# Designing a minibinder against an AIG2-like protein

The target was a gamma-glutamylcyclotransferase AIG2-like domain-containing protein from Pseudonocardiaceae, possibly just one of its domains.

Target sequence: MAGVSDRIAVYGTLQHGATAWQLLAPLVVGPAVPTWLPGALYDTANGYPALKLGEDSRVPAQVFRLHDPERAWPVLDEYEGPEYERRRIELDGEPCWVYAWRGPVSGMSPLPHGWP

Starting 90-residue minibinder: SELEKILERNAGKPDKIEEFAKEFFEKGKLKKALAKINEPSDYLNFIYAVAKSRRKLKELFPYFSPEERKLLQDELIKAAIEIYEKKKSQ

Modelled complex:
Amino acid sequence: MAGVSDRIAVYGTLQHGATAWQLLAPLVVGPAVPTWLPGALYDTANGYPALKLGEDSRVPAQVFRLHDPERAWPVLDEYEGPEYERRRIELDGEPCWVYAWRGPVSGMSPLPHGWP
Amino acid sequence: SELEKILERNAGKPDKIEEFAKEFFEKGKLKKALAKINEPSDYLNFIYAVAKSRRKLKELFPYFSPEERKLLQDELIKAAIEIYEKKKSQ
């Protein structure tokens, strides 16, 4: 596979227009690219969503390019924490990284239209 | 701040709540990270400090309702951004 991807897909609080956007904004370049992620989204009831990757549904999201991915990824890993795994996916024929929920989603409410 | 109000309303809970408030507002890692910000590239260290503070806040979530957890997290992020913007403008 070609080198390290600088693309991140965000679907929750880090999206443009969401409550944590101002934390992500200085790390990215260029505009948001609206996209759909393969999977389903759930409300953790902690103020952030849980993404489970899969084939049965799709989740609205935004793709950004990171200005300095080698320095940004460790910081984003720390921000997302142990509840999430950074997963590599393919969007439109190119690699992209997304933070997917590690644990079960039983008991969580589904978010069929994405994160509000 | 709304974060302080929520923490105060829960007075009498374990000392962890009071310890978090002291660490966040008085001697918190955000203050230490902000003291080192001299260039935009130092922003990564700021985000790291926010991540650490957020992790500690999550340890308190069992004491709060879902609505309170969302508010606390949003207020922590908002407060961190306000502190960063004040430092940047000096």

The target's site combined a hydrophobic patch (Leu23, Pro26, Leu27, Val75), an acidic edge (Glu78, Glu83) beside Tyr79, and a loop spanning Ala45 to Tyr48. The binder covered it with helices 4 and 5. All structures and outcomes here were computed, not measured. Each candidate was made from the best sequence so far, called the working design.

## Candidate 1: D74L and I77F

Relative to the starting design, D74L with I77F made a far poorer predicted binder. On helix 5, Asp74 had hydrogen-bonded to target Thr19, and Ile77 had rested against target Ala20 and Leu23. Leucine cannot make that bond, and phenylalanine may have been too bulky, but no reliable pose emerged to test either idea.

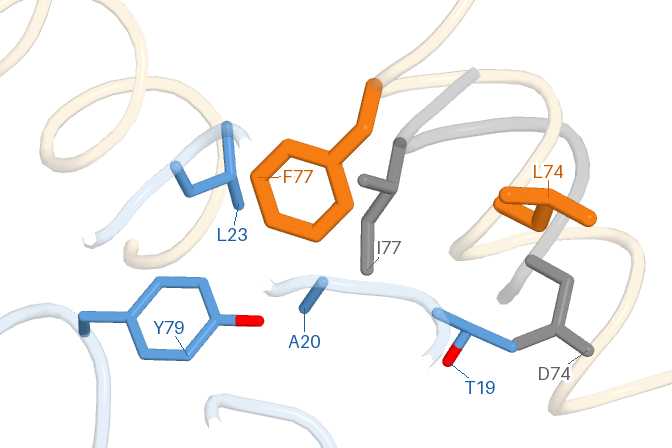
D74L and I77F laid onto the earlier pose, with old side chains gray, new ones orange, and target Thr19, Ala20, Leu23 and Tyr79 blue. Throughout, dashed lines are the polar contacts of just the one model drawn; only those that persist from model to model count as bonds in the text.

## Candidate 2: R55V, K58N, P66L and D74S

For R55V, K58N, P66L and D74S, the prediction was far worse. The replacements removed the groups behind two salt bridges (binder Arg55 to target Glu78, binder Lys58 to target Glu83) and altered residues touching target Ala45 and Thr19. Lost charge pairing plausibly mattered, although the binder could not be placed with confidence.

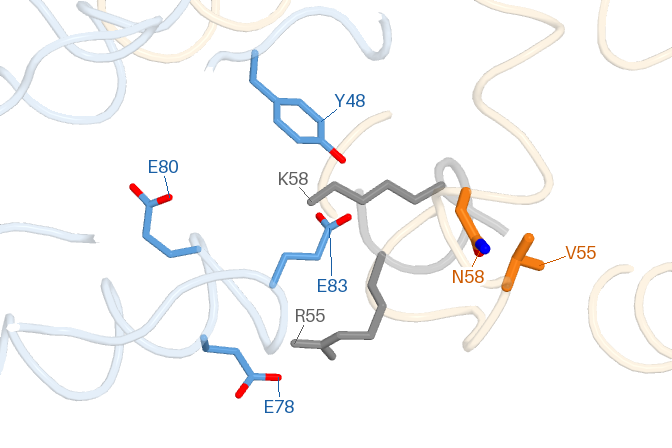
R55V and K58N overlaid on the earlier pose, near target Tyr48, Glu78 and Glu83.

## Candidate 3: Q73N

Modelling indicated that Q73N greatly weakened the interface. Binder Gln73 had hydrogen-bonded to the backbone of target Asn46 and leaned on target Tyr48. Asparagine, one methylene shorter, held no stable contact, and the binder shifted, losing contacts with target Leu23, Ala45 and Tyr79.

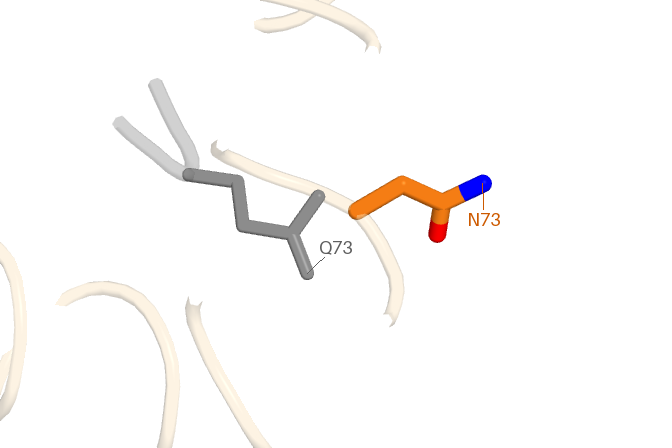
Q73N, with the old binder laid onto the new pose.

## Candidate 4: P14A and L44P

P14A with L44P amounted to a predicted improvement and gave the new working design. Binder position 14 had no lasting target contact. Binder Leu44 had touched target Arg71 and Val75; proline kept the Val75 contact, while the backbone of binder Ser41 gained a hydrogen bond to Arg71. Proline often suits the beginning of a helix and may have steadied this one, though neither replacement was tested alone.

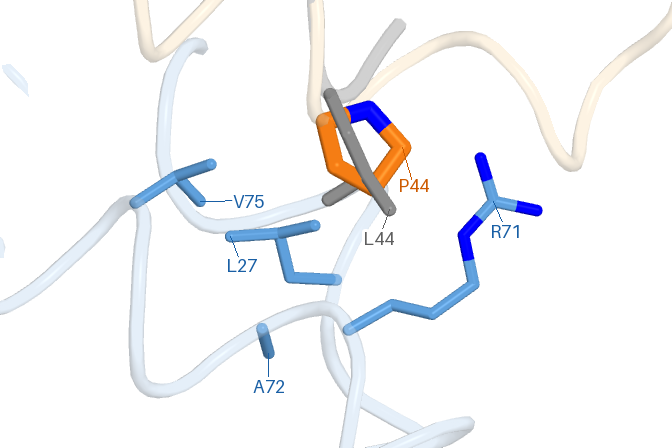
L44P beside target Leu27, Arg71 and Val75.

## Candidate 5: Q73N

In predicted binding, Q73N was a large step backward from the updated working design. Binder residue 73 lost its contact with target Tyr48, the pose moved again, and hydrogen bonds to target Arg71 and Tyr79 disappeared. In this background too, the shorter amide seemed to unsettle distant contacts.

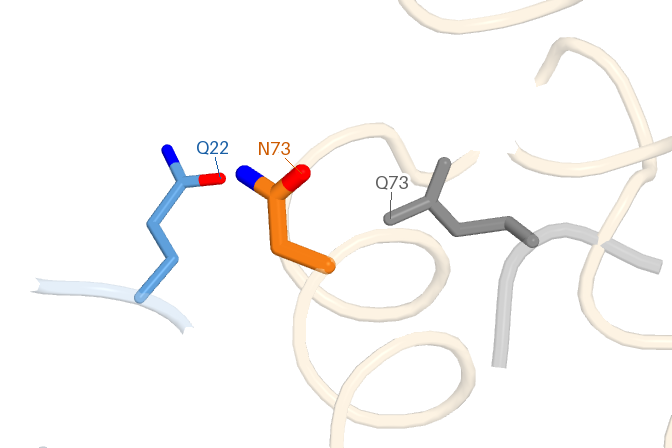
Q73N and target Gln22, with the old binder superimposed on the new pose.

## Candidate 6: E18K, Y48L, L71K and Q73N

The computed consequence of E18K, Y48L, L71K and Q73N was stronger binding, and all four were carried forward. Binder Leu48 lay against target Glu78, as the tyrosine had, while binder positions 18 and 71 made no persistent contact. Binder Asn73 only grazed target Asn46, Gly47 and Tyr48. These contacts do not explain the gain, but the cost of Q73N evidently depended on the surrounding sequence.

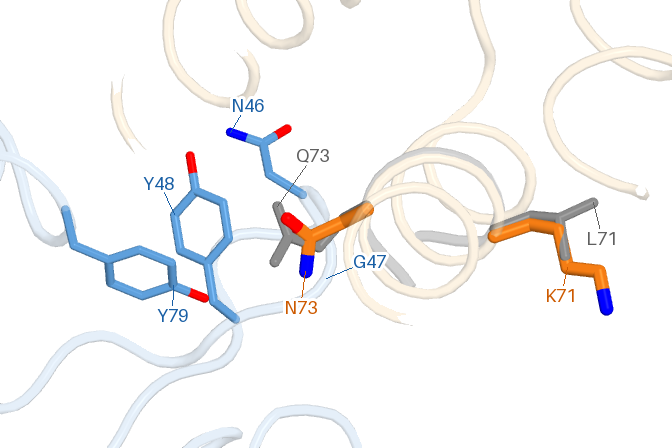
Q73N and L71K with target Asn46, Gly47, Tyr48 and Tyr79.

## Candidate 7: D42W, Y43M, V50M and P66W

Compared with the working design, D42W, Y43M, V50M and P66W made a much poorer predicted binder, with no dependable pose. Binder Tyr43 had covered target Pro26 and Leu27 while hydrogen-bonding to the Leu23 backbone. Methionine offers neither ring nor hydroxyl, although the bulky tryptophans or V50M could also have been responsible.

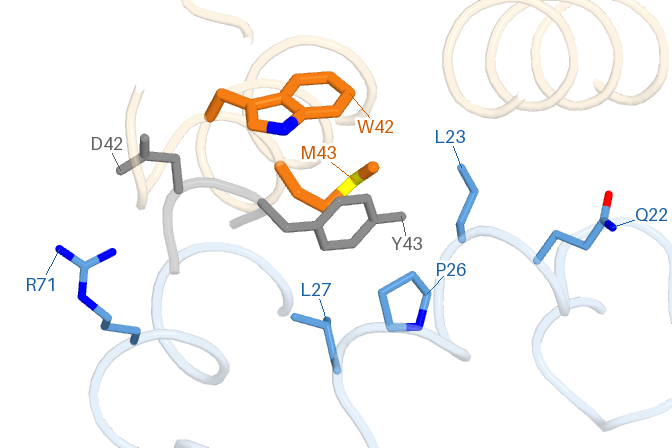
Y43M and D42W placed on the earlier pose, near target Leu23, Pro26, Leu27 and Arg71.

## Candidate 8: R55Y and I81H

The computed verdict on R55Y with I81H was far worse. Binder Tyr55 bonded to the backbone of target Glu78 but could not preserve the salt bridge. Binder His81 still met target Gln22 but no longer Leu23. Contacts gained elsewhere apparently did not offset the lost charge pair and hydrophobic packing.

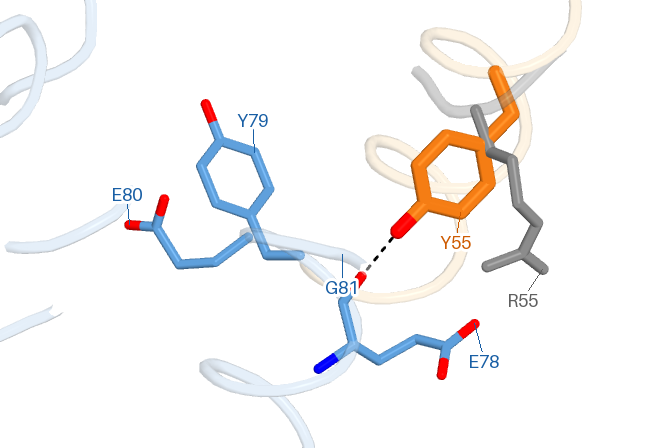
R55Y alongside target Glu78 through Gly81.

## Candidate 9: R54V and N73Q

According to the model, R54V with N73Q sharply weakened the interface. Binder Arg54 had lain against target Tyr79 and bonded to its backbone; the short valine did neither. Restored binder Gln73 bonded to the backbone of target Gly47, making the missing arginine the likelier, though unproven, cause.

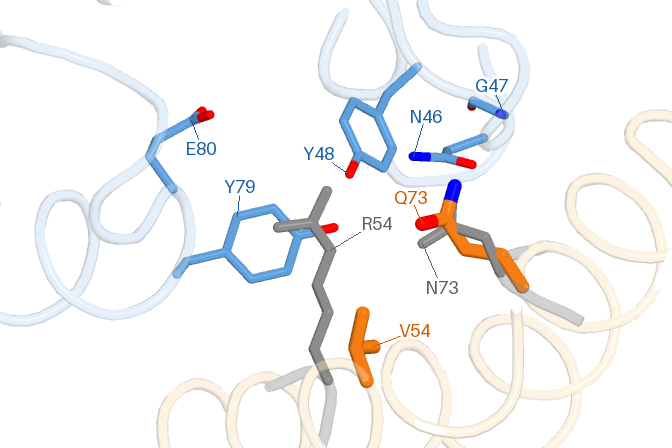
R54V and N73Q with target Asn46, Gly47, Tyr48 and Tyr79.

## Candidate 10: K27N

K27N was predicted to be neutral and was not retained. Neither residue at this binder loop position engaged the target consistently, and added packing between binder Val50 and target Leu23 brought no evident benefit.

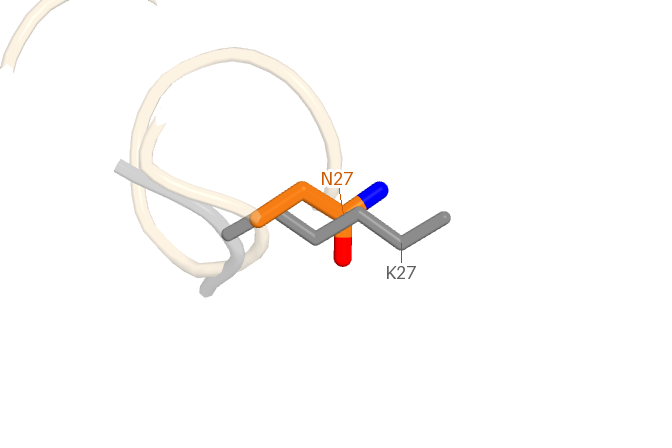
K27N, with no target residue close enough to be drawn.

## Candidate 11: L48R, A51Y, R54L and K58N

For modelled binding, L48R, A51Y, R54L and K58N were a major step backward. Binder Arg48 paired with target Glu78, and binder Tyr51 reached target Thr19, but the bond to target Tyr79 and the salt bridge to Glu83 vanished. The binder also moved, perhaps to accommodate tyrosine where alanine had fitted, and gave up hydrogen bonds to target Leu23 and Arg71.

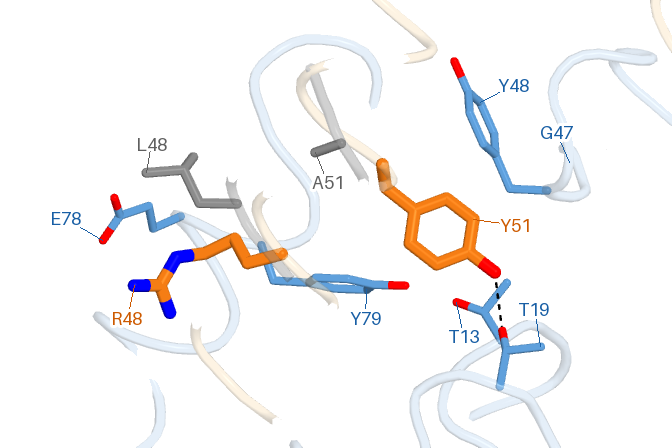
A51Y and L48R near target Thr19, Tyr48, Glu78 and Tyr79, with the old binder laid onto the new pose.

## Candidate 12: V50I and R55N

V50I with R55N resulted in much weaker predicted binding. Binder Ile50 met target Leu23 more fully than valine had, while binder Ile81 lost that contact. Binder Asn55 exchanged the salt bridge with target Glu78 for a backbone hydrogen bond. As with R55Y, this suggested that a neutral bond was a poor substitute for the charge.

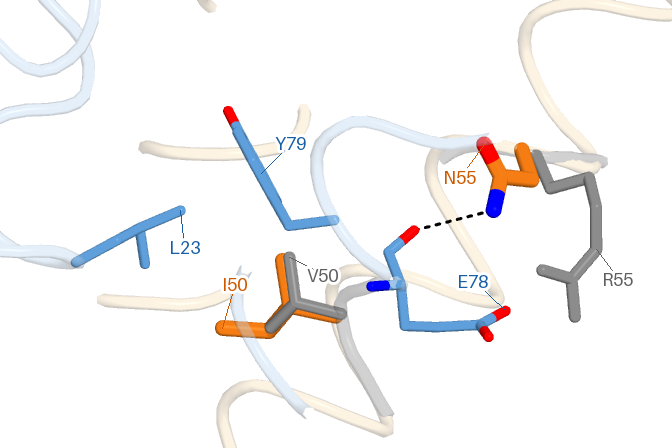
V50I and R55N near target Leu23, Glu78 and Tyr79.

## Candidate 13: P44Q

P44Q made a poorer predicted binder than the working design. Proline had by now been touching both target Arg71 and Val75, whereas glutamine touched only Val75, and binder Ser41 lost its backbone bond to Arg71. That bond was also absent with leucine, supporting the idea that proline positioned the backbone.

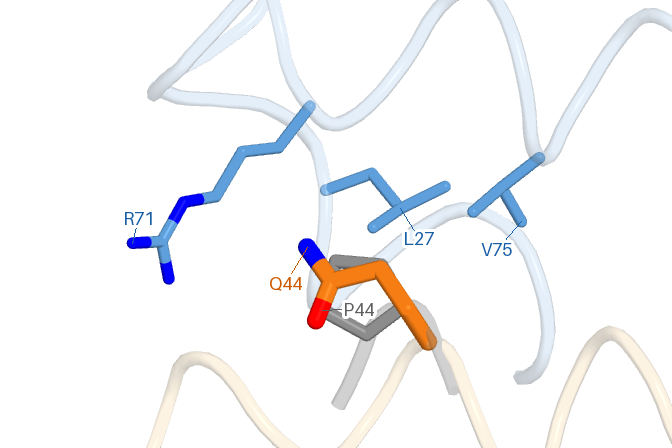
P44Q beside target Leu27, Arg71 and Val75.

## Candidate 14: F25G

For F25G the prediction was better, and it entered the working design. This binder loop position had no sustained target contact before or after. Binder Val50 gained packing against target Leu23, but so it had with the neutral K27N, leaving the improvement unexplained.

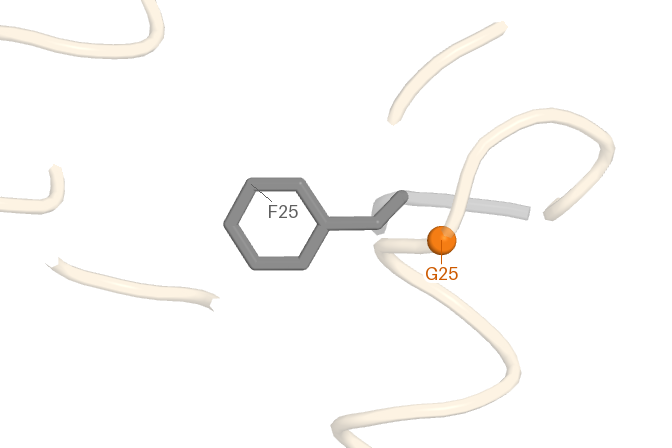
F25G, with no target residue close enough to be drawn.

## Candidate 15: A51S and F61V

In the model, A51S with F61V weakened the interface severely. Binder Ser51 kept alanine's contact with target Glu78 but lost Tyr79, and binder Val61 scarcely reached target Asn46, where phenylalanine had rested. Added polarity at one position or reduced bulk at the other may have loosened the fit.

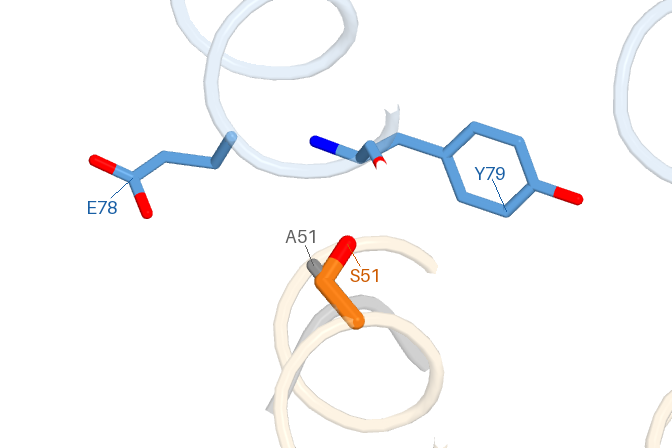
A51S next to target Glu78 and Tyr79.

## Candidate 16: Y43V and I47Y

Y43V with I47Y was a large predicted setback. Binder Val43 lost the tyrosine's contacts. Binder Tyr47 retained isoleucine's packing on target Leu23 and Val75 and took over the Leu23 backbone bond and Leu27 contact, but not Pro26. The hydrogen bond to target Arg71 also disappeared. Moving the tyrosine one helical turn apparently reproduced only part of its role.

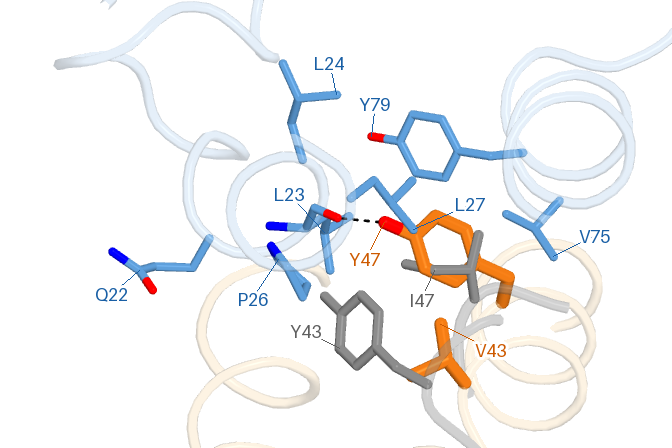
Y43V and I47Y with target Leu23, Pro26, Leu27 and Val75.

## The final design

Candidate 14 was best overall, carrying P14A, E18K, F25G, L44P, Y48L, L71K and Q73N. It was predicted to bind far better than the start, through a confidently modelled interface.

Final sequence: SELEKILERNAGKADKIKEFAKEFGEKGKLKKALAKINEPSDYPNFILAVAKSRRKLKELFPYFSPEERKKLNDELIKAAIEIYEKKKSQ

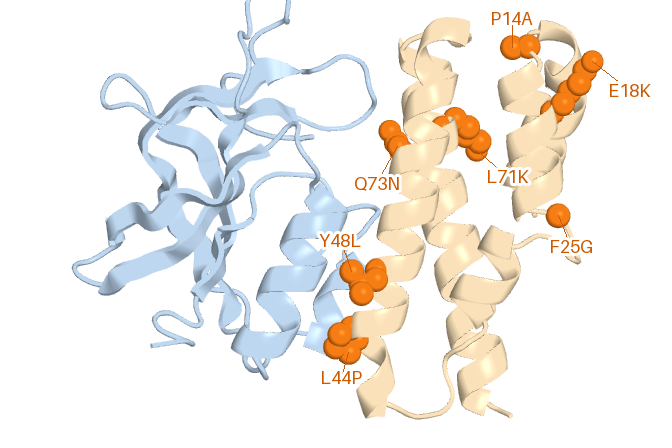
The final complex, with the target pale blue, the binder pale orange and side chains differing from the start as orange spheres.

## What this target wants

On binder helix 4, the predictions favored Tyr43, Pro44 and Ile47 over the hydrophobic patch, small Ala51 against target Glu78 and Tyr79, and long, positive Arg54, Arg55 and Lys58 along the acidic edge. Binder Phe61 and Arg69 met target Asn46, binder Asp74 bonded to target Thr19, and binder Ile77 and Ile81 supplied aliphatic packing against target Leu23.

The predictions disfavored removing the positive charges at the acidic edge, relocating binder Tyr43, enlarging closely packed residues, and shortening binder Gln73 on its own. Most of these preferences came from combined replacements, so they remain inferences about individual positions.